# Side-chain changes in a minibinder against acylphosphatase

The target was acylphosphatase from Bacillota.

Target sequence: MERRKYLFKGRVQGVGFRFRCFSIANELKLTGFVKNEYDGSVSMEVQGEGMIIERMIEKLYQQPFIEIEQIHYHLLNIKENEKSFEIRY

Starting binder sequence: NNLSREEKRRYPMSLTFTVPKEMFSLHVKLSMLYYRLKKARDEGSEEARREIEEVKREIGETKRELKRRLPPQDFRNMVLFIVLTVALQN

A model of the two together, with the target as the first chain:
């Protein structure tokens, strides 16, 4: 169990990216949130088993019309009692 | 170093690196290979010994490709992040 923060850069806003994150995270039983950032990037915090998180990222790479050019990420402390994955605005 | 479970969860990971689009599949492959390696080492069977050797070879090949294509600092940070995140999976 681990928590990661991701920052996605590229053609990631206005292309359904956040909804894909939401859909895939719920399919994989991951918790966290995703939101657009002021600079055109998308940030995500995601919590779960590391291999399952890697599978989520693989699925996001495969999405049509989304162009992830760069990913930055690091570990965060676990957030206790998190039950869902949300889209934040 | 034998950190407690709580200390491992609180370890501040401030490593950052860039994964260009064309390297993304290799990055994911390398991460998956390290998880396979840990699983095989934990299992300890004769079949696991063969898996360990196969995975080690694939890790070596994947690391060489990434090292060739990434800036050295990004490569080192990527590998360190993967190794540390795998070590935290107990």
């Amino acid at each position: 169990m681990e928590r990661r923060k991701y920052l996605f850069k590229g053609r990631v806003q206005g292309v359904g990216f956040r909804f894909r994150c939401f859909s895939i995270a719920n399919e994989l039983k991951l918790t966290g949130f995703v939101k657009n950032e002021y600079d055109g990037s998308v940030s995500m915090e995601v919590q779960g088993e590391g291999m399952i998180i890697e599978r989520m990222i693989e699925k996001l790479y495969q999405q049509p019309f989304i162009e992830i050019e760069q990913i930055h990420y690091h570990l965060l402390n676990i957030k206790e009692n998190e039950k869902s994955f949300e889209i934040r605005y | 170093n034998n950190l407690s479970r709580e200390e491992k969860r609180r370890y501040p990971m401030s490593l950052t690196f860039t994964v260009p689009k064309e390297m993304f599949s290799l990055h994911v492959k390398l991460s998956m290979l390290y998880y396979r390696l840990k699983k095989a080492r934990d299992e300890g069977s004769e079949e696991a010994r063969r898996e360990i050797e196969e995975v080690k070879r694939e890790i070596g090949e994947t690391k060489r490709e990434l090292k060739r294509r990434l800036p050295p600092q990004d490569f080192r940070n990527m590998v360190l992040f993967i190794v540390l995140t795998v070590a935290l999976q107990n």

All structures and outcomes described here were predicted by computation, and none was tested in the laboratory.

## Helix 2, the strand and the C-terminal region

The first candidate, M32Q+F81I, was a poorer predicted binder than the starting design. It put a polar amide in helix 2 and a smaller, branched side chain in helix 4. Neither sequence could be placed reliably on the target, so no contacts were available to explain the loss.

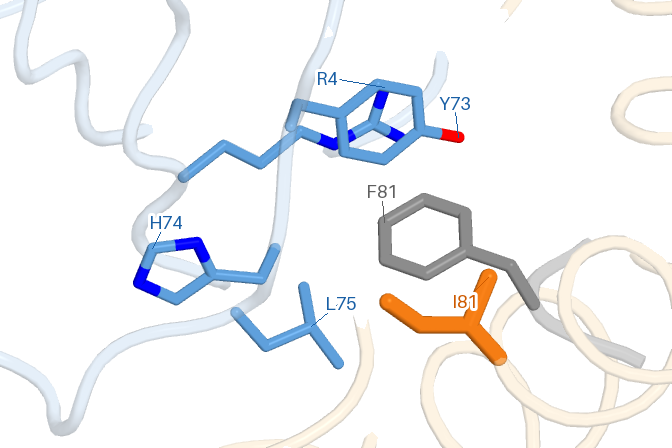
F81I near target Arg4, Tyr73, His74 and Leu75, with the old side chain in gray, the new one in orange and target residues in blue. Here and below, any dashes link polar atoms that lie close in one sampled model; only those that persist from model to model count as bonds in the text.

V19S+Y35W also gave a predicted loss, leaving the starting design as the parent sequence. Serine generally suits a strand less well than valine, and tryptophan added bulk to helix 2, but the binding geometry remained uncertain and neither change could be singled out.

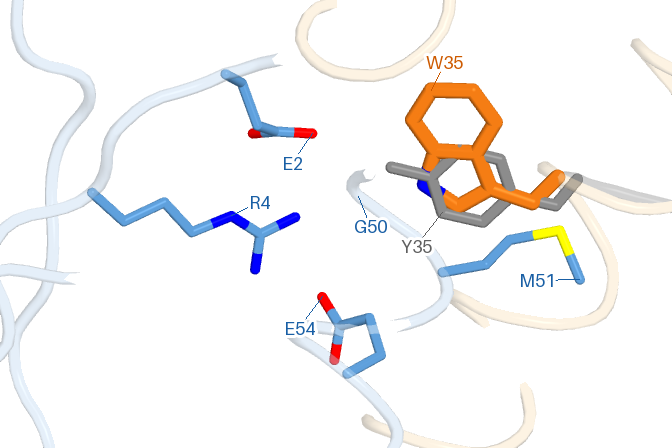
Y35W with target Glu2, Arg4, Gly50, Met51 and Glu54.

V28Y produced a large predicted gain and was carried forward. Whereas the valine version had no dependable placement, the new tyrosine in helix 2 lay against Glu54 and Glu58 on a target helix. Its longer, flatter side chain probably reached the aliphatic stems of these glutamates in a way valine could not, helping to settle the binder in one orientation.

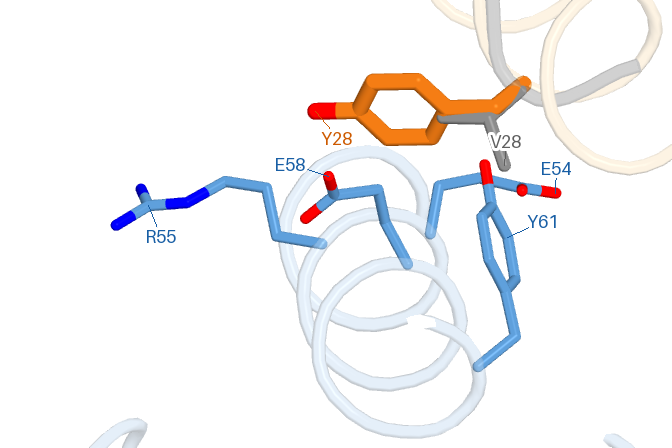
V28Y with target Glu54, Arg55, Glu58 and Tyr61.

N90W made a far poorer predicted binder than the new parent sequence. The binder's terminal Asn90 had formed a main-chain hydrogen bond with target Met1, while tryptophan found no lasting partner. Elsewhere, binder Phe81 gained packing against target His74 and Leu75, but binder Met13 left target Leu76, and hydrogen bonds to target Tyr61 and Glu2 disappeared. The bulky terminus appeared to shift the wider interface.

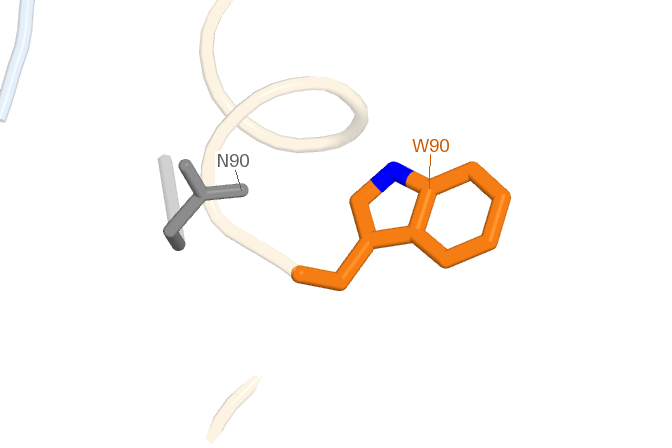
N90W, with the old binder laid onto the new pose and no target residue close enough to be drawn.

A large predicted loss followed F24R. In helix 2 of the parent sequence, Phe24 nestled among target Tyr61, Ile68, Gln70 and Ile71, and its backbone hydrogen-bonded to that tyrosine. With arginine, the complex no longer had a well-defined arrangement, plausibly because this largely nonpolar patch could not accommodate a charged group.

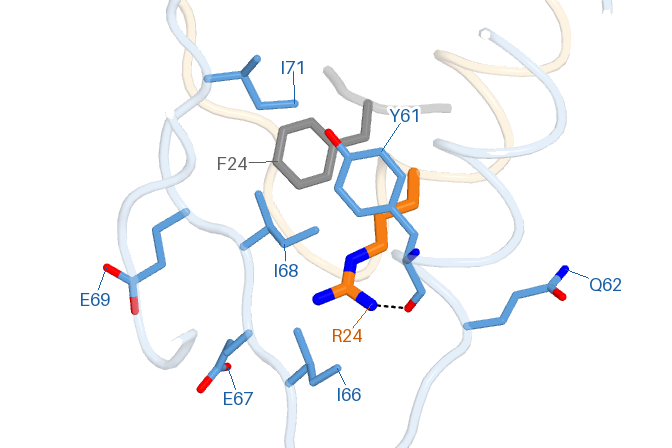
F24R with target residues including Tyr61, Ile68, Glu69 and Ile71.

S25R, at the next position, was likewise a far poorer predicted binder. Serine had only grazed target Tyr61, and arginine merely brushed target Glu58 and Gln62. Hydrogen bonds were lost between the binder's Phe24 backbone and target Tyr61, and between binder Gln89 and the target's Gly50 backbone. This suggested some repositioning, although the contacts did not account for the size of the loss.

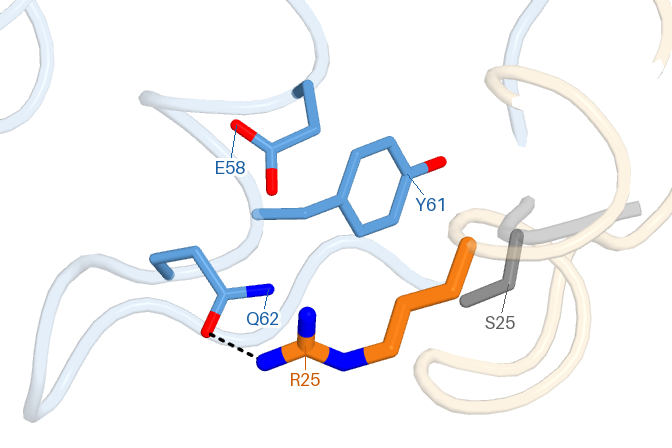
S25R with target Glu58, Tyr61 and Gln62.

## The binder strand and the surrounding helices

F17V was a better predicted binder and became the parent sequence. Both residues packed against target Tyr73 and paired with its backbone, so the contact differences lay elsewhere. Binder Met32 gained packing with target Glu54, as did binder Phe81 with target Arg4. Binder Tyr35 exchanged hydrogen bonds to target Glu2 and Arg4 for a bond to the Met51 backbone, while binder Gln89 released target Gly50. A compact, strand-favoring valine may have allowed the helices to seat more comfortably.

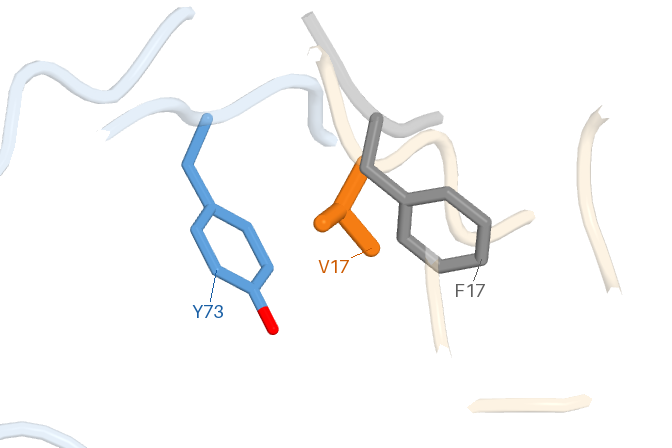
F17V beside target Tyr73.

V19A+F81M left predicted binding about the same and was not kept. Alanine preserved the strand's main-chain bond to target Ile71. Methionine retained the phenylalanine's contacts with target Tyr73 and Leu75 but not those with Arg4 and His74. New contacts from binder Leu84, Thr85 and Gln89, to target Leu75, Glu2 and Glu49 respectively, may have compensated.

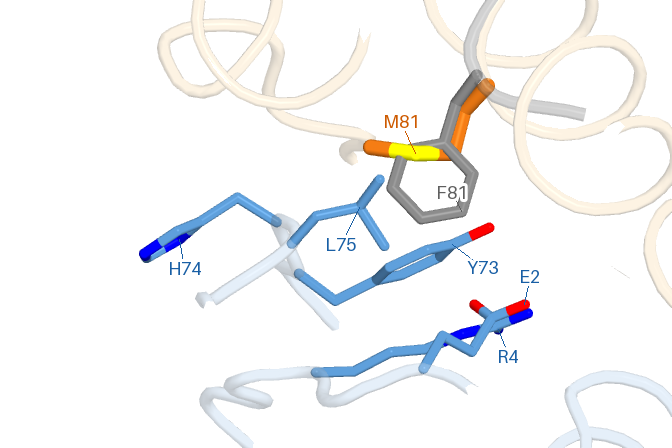
F81M with target Glu2, Arg4, Tyr73, His74 and Leu75.

Neither a predicted gain nor a loss came from L15F+F24I. Binder loop position 15 stayed at the fringe of target Tyr73 and His74. Isoleucine at 24 gave up target Gln70 but still met Tyr61, Ile68 and Ile71, suggesting that a nonaromatic hydrophobic group could serve there. Among other shifts, binder Thr16 reached target His72 and binder Thr85 left target Leu75.

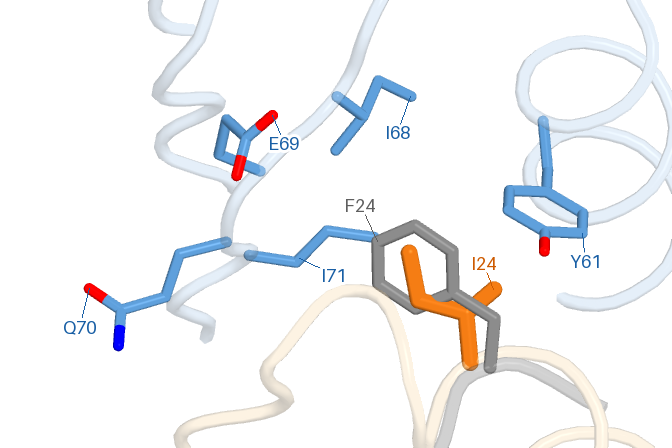
F24I with target Tyr61, Ile68, Glu69, Gln70 and Ile71.

K63L made no appreciable difference to predicted binding. Neither lysine nor leucine at this helix 3 position had a persistent contact with the target, consistent with a site outside the interface.

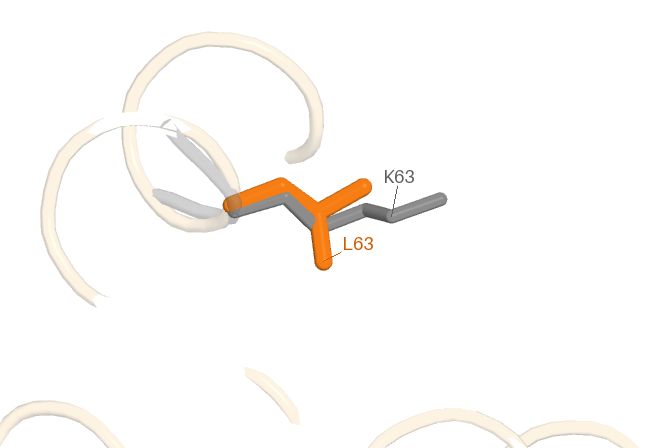
K63L, with no target residue near enough to be drawn.

The V19I candidate was predicted to bind about as well as the parent sequence, which was retained. Isoleucine kept the backbone bond to target Ile71 and added side-chain packing against Ile71 and Tyr73, while binder Gln89 gained a hydrogen bond to target Glu2. Backbone pairing seemed to matter more here than extra nonpolar surface.

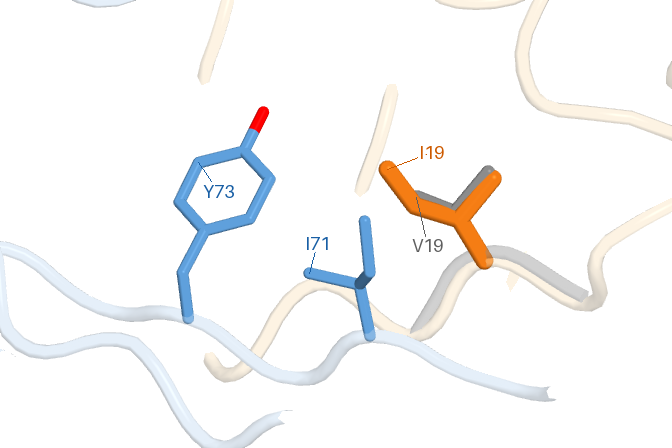
V19I with target Ile71 and Tyr73.

V19F+K21Y resulted in a predicted loss. Both positions kept their backbone bonds, and the rings added packing, phenylalanine against target Ile71 and Tyr73 and tyrosine against target Tyr61 and Ile68. However, the salt bridge from binder Lys21 to target Glu69 was gone, and binder Phe24 moved from target Ile68 and Gln70 toward Ile57 and Glu58. Either the missing charge pair or crowding could have been responsible.

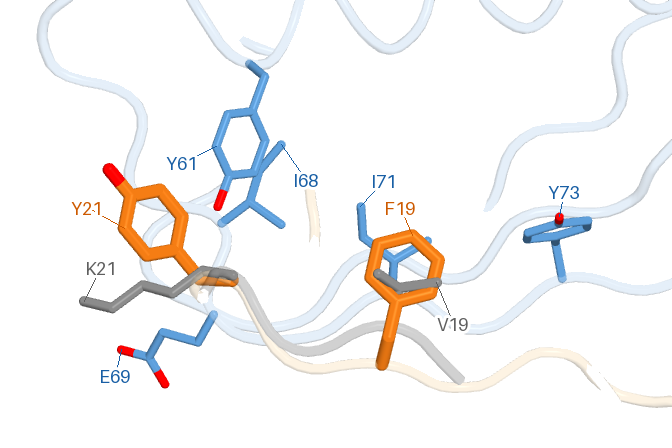
K21Y and V19F with target Tyr61, Ile68, Glu69, Ile71 and Tyr73.

## Helices 1 and 2

P12A+K39R brought a predicted gain, and both changes entered the parent sequence. In helix 1, proline had rested against target Leu75, which alanine hardly reached. In helix 2, neither lysine nor arginine at 39 engaged the target consistently. The contacts therefore did not explain the gain. Replacing proline may have favored a more regular helix, but neither change was examined alone.

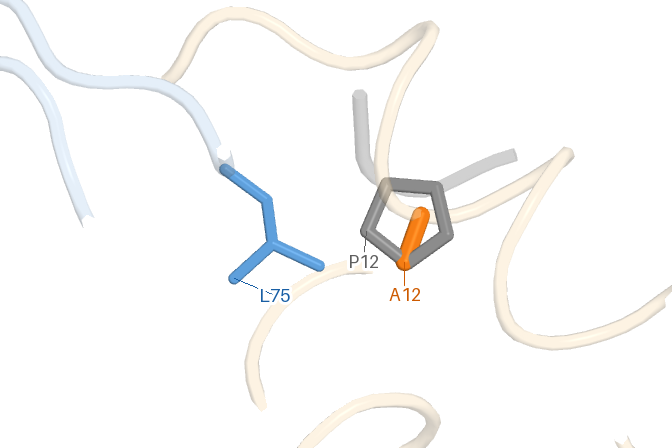
P12A beside target Leu75.

With S25K+S31H, predicted binding was essentially unchanged. Lysine, like serine at 25, only skimmed target Tyr61, so positive charge alone seemed an unlikely cause of the earlier loss with arginine. Histidine at 31 maintained packing against target Glu54 and added a hydrogen bond to it, and binder Val19 gained packing with target Ile71, without a net benefit.

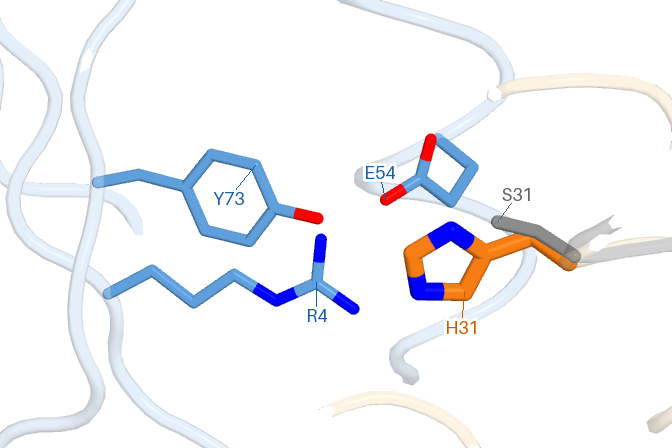
S31H with target Arg4, Glu54 and Tyr73.

R9L+F24Y was also a comparable predicted binder. Binder Arg9 had hydrogen-bonded to the backbone of target Leu76, whereas leucine made only glancing contact with Leu75. Tyrosine at 24 stayed on target Tyr61 but left Ile68, Gln70 and Ile71 for Ile57 and Glu58, bonding to the Glu58 backbone. The hydroxyl's need for a polar partner may have redirected the ring.

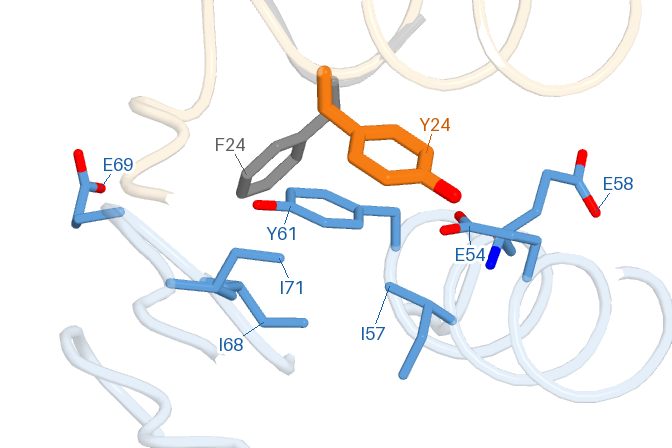
F24Y with target residues including Ile57, Glu58, Tyr61, Ile68 and Ile71.

R9M had little effect on predicted binding. Methionine replaced the arginine's hydrogen bond to the target's Leu76 backbone with packing against target Leu75. A polar and a nonpolar contact appeared roughly interchangeable at this end of the interface.

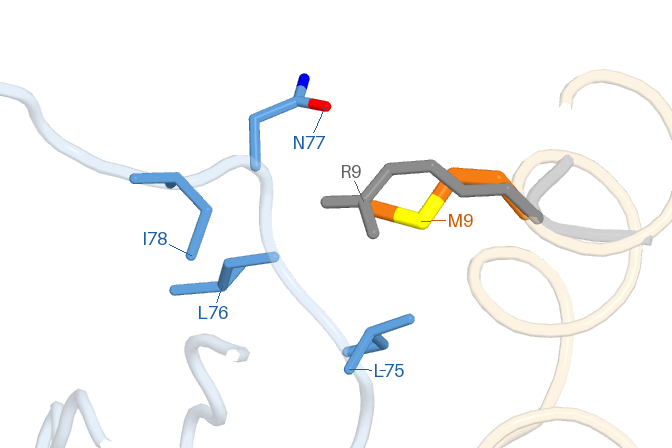
R9M with target Leu75, Leu76, Asn77 and Ile78.

M32I roughly matched the parent sequence as a predicted binder. Methionine in helix 2 had spanned target Met51 and Glu54, while the shorter isoleucine reached only Met51. Keeping the hydrophobic contact was apparently sufficient.

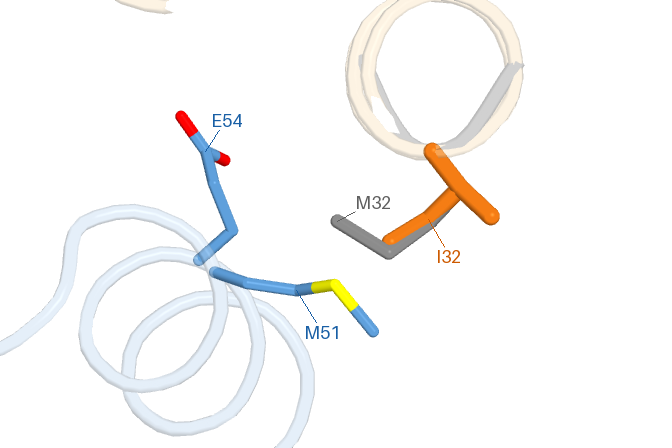
M32I with target Met51 and Glu54.

## The strand region and its adjoining loop

V17W+F24S caused a large predicted loss. Tryptophan still lay against target Tyr73, but valine's main-chain pairing with that residue gave way to a backbone bond to target His72, which lost its packing with binder Thr18. Serine at 24 retained only Tyr61 from the target patch that phenylalanine had covered, and binder Glu22 came close to the like-charged target Glu69. A distorted strand and an underfilled patch were both plausible causes, and the paired changes did not separate them.

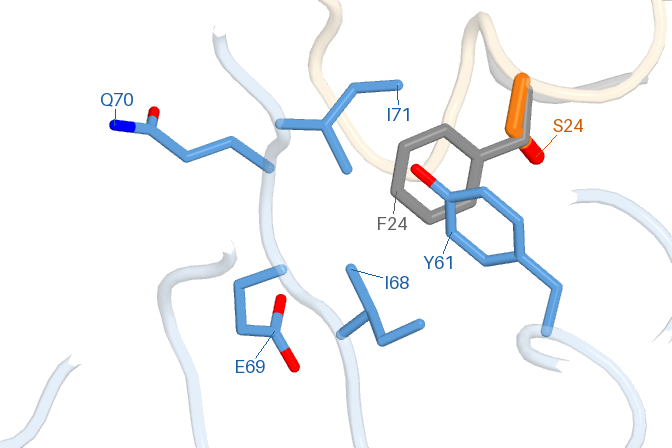
F24S with target Tyr61, Ile68, Glu69, Gln70 and Ile71.

T16Y was neither a better nor a poorer predicted binder. Threonine in this binder loop had made only marginal contact with target His72, Tyr73 and His74, whereas tyrosine packed against His74. The added contact may have been too peripheral to matter.

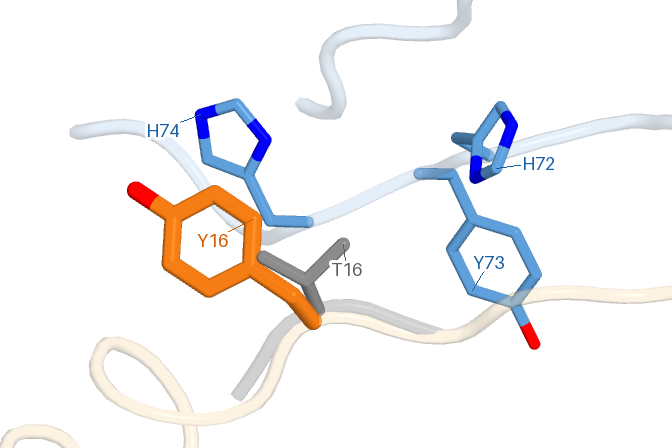
T16Y with target His72, Tyr73 and His74.

## The interface as a whole

The best candidate carried P12A+F17V+V28Y+K39R. It was a far better predicted binder than the starting design, and its interface was modelled with confidence.

Final binder sequence: NNLSREEKRRYAMSLTVTVPKEMFSLHYKLSMLYYRLKRARDEGSEEARREIEEVKREIGETKRELKRRLPPQDFRNMVLFIVLTVALQN

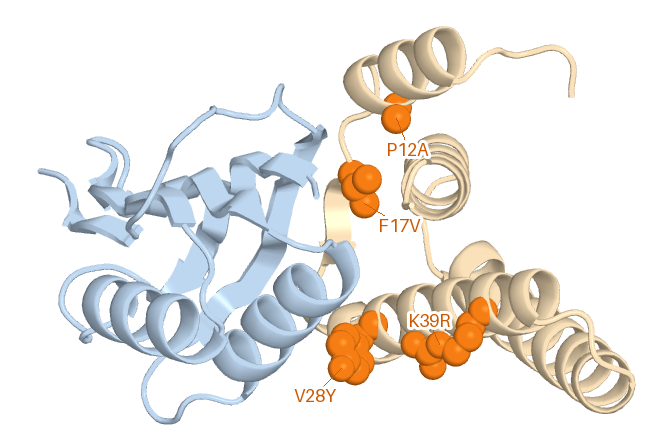
The whole final complex, with the target in pale blue, the binder in pale orange and side chains that differ from the start as orange spheres.

The predictions favored a binder that paired its backbone with the target's strand while laying a helix along the neighboring target helix. Binder Val17, Val19 and Lys21 bonded to the main chain of target Tyr73, Ile71 and Glu69, with the lysine adding a salt bridge and binder Thr18 engaging target His72. Valine was preferred to phenylalanine at 17, and extra bulk at 19 brought no predicted gain.

On binder helix 2, the predictions favored tyrosine at 28 against target Glu54 and Glu58, and a sizeable, uncharged, mostly hydrophobic residue at 24 beside target Tyr61. Binder His27 bonded to target Tyr73, while binder Tyr35 and a nonpolar residue at 32 covered target Met51. Binder Met13, Phe81 and Thr85 completed the interface around target Leu75. Alanine at 12 and arginine at 39 were supported only as a pair.

The predictions argued most clearly against arginine at binder positions 24 or 25 and tryptophan at 90. They also disfavored V17W+F24S and, less strongly, V19F+K21Y, both of which altered packing on the patch around target Ile68. Additional contacts were often neutral, so the modelled advantage lay in preserving the strand pairing and the packing at binder positions 24 and 28.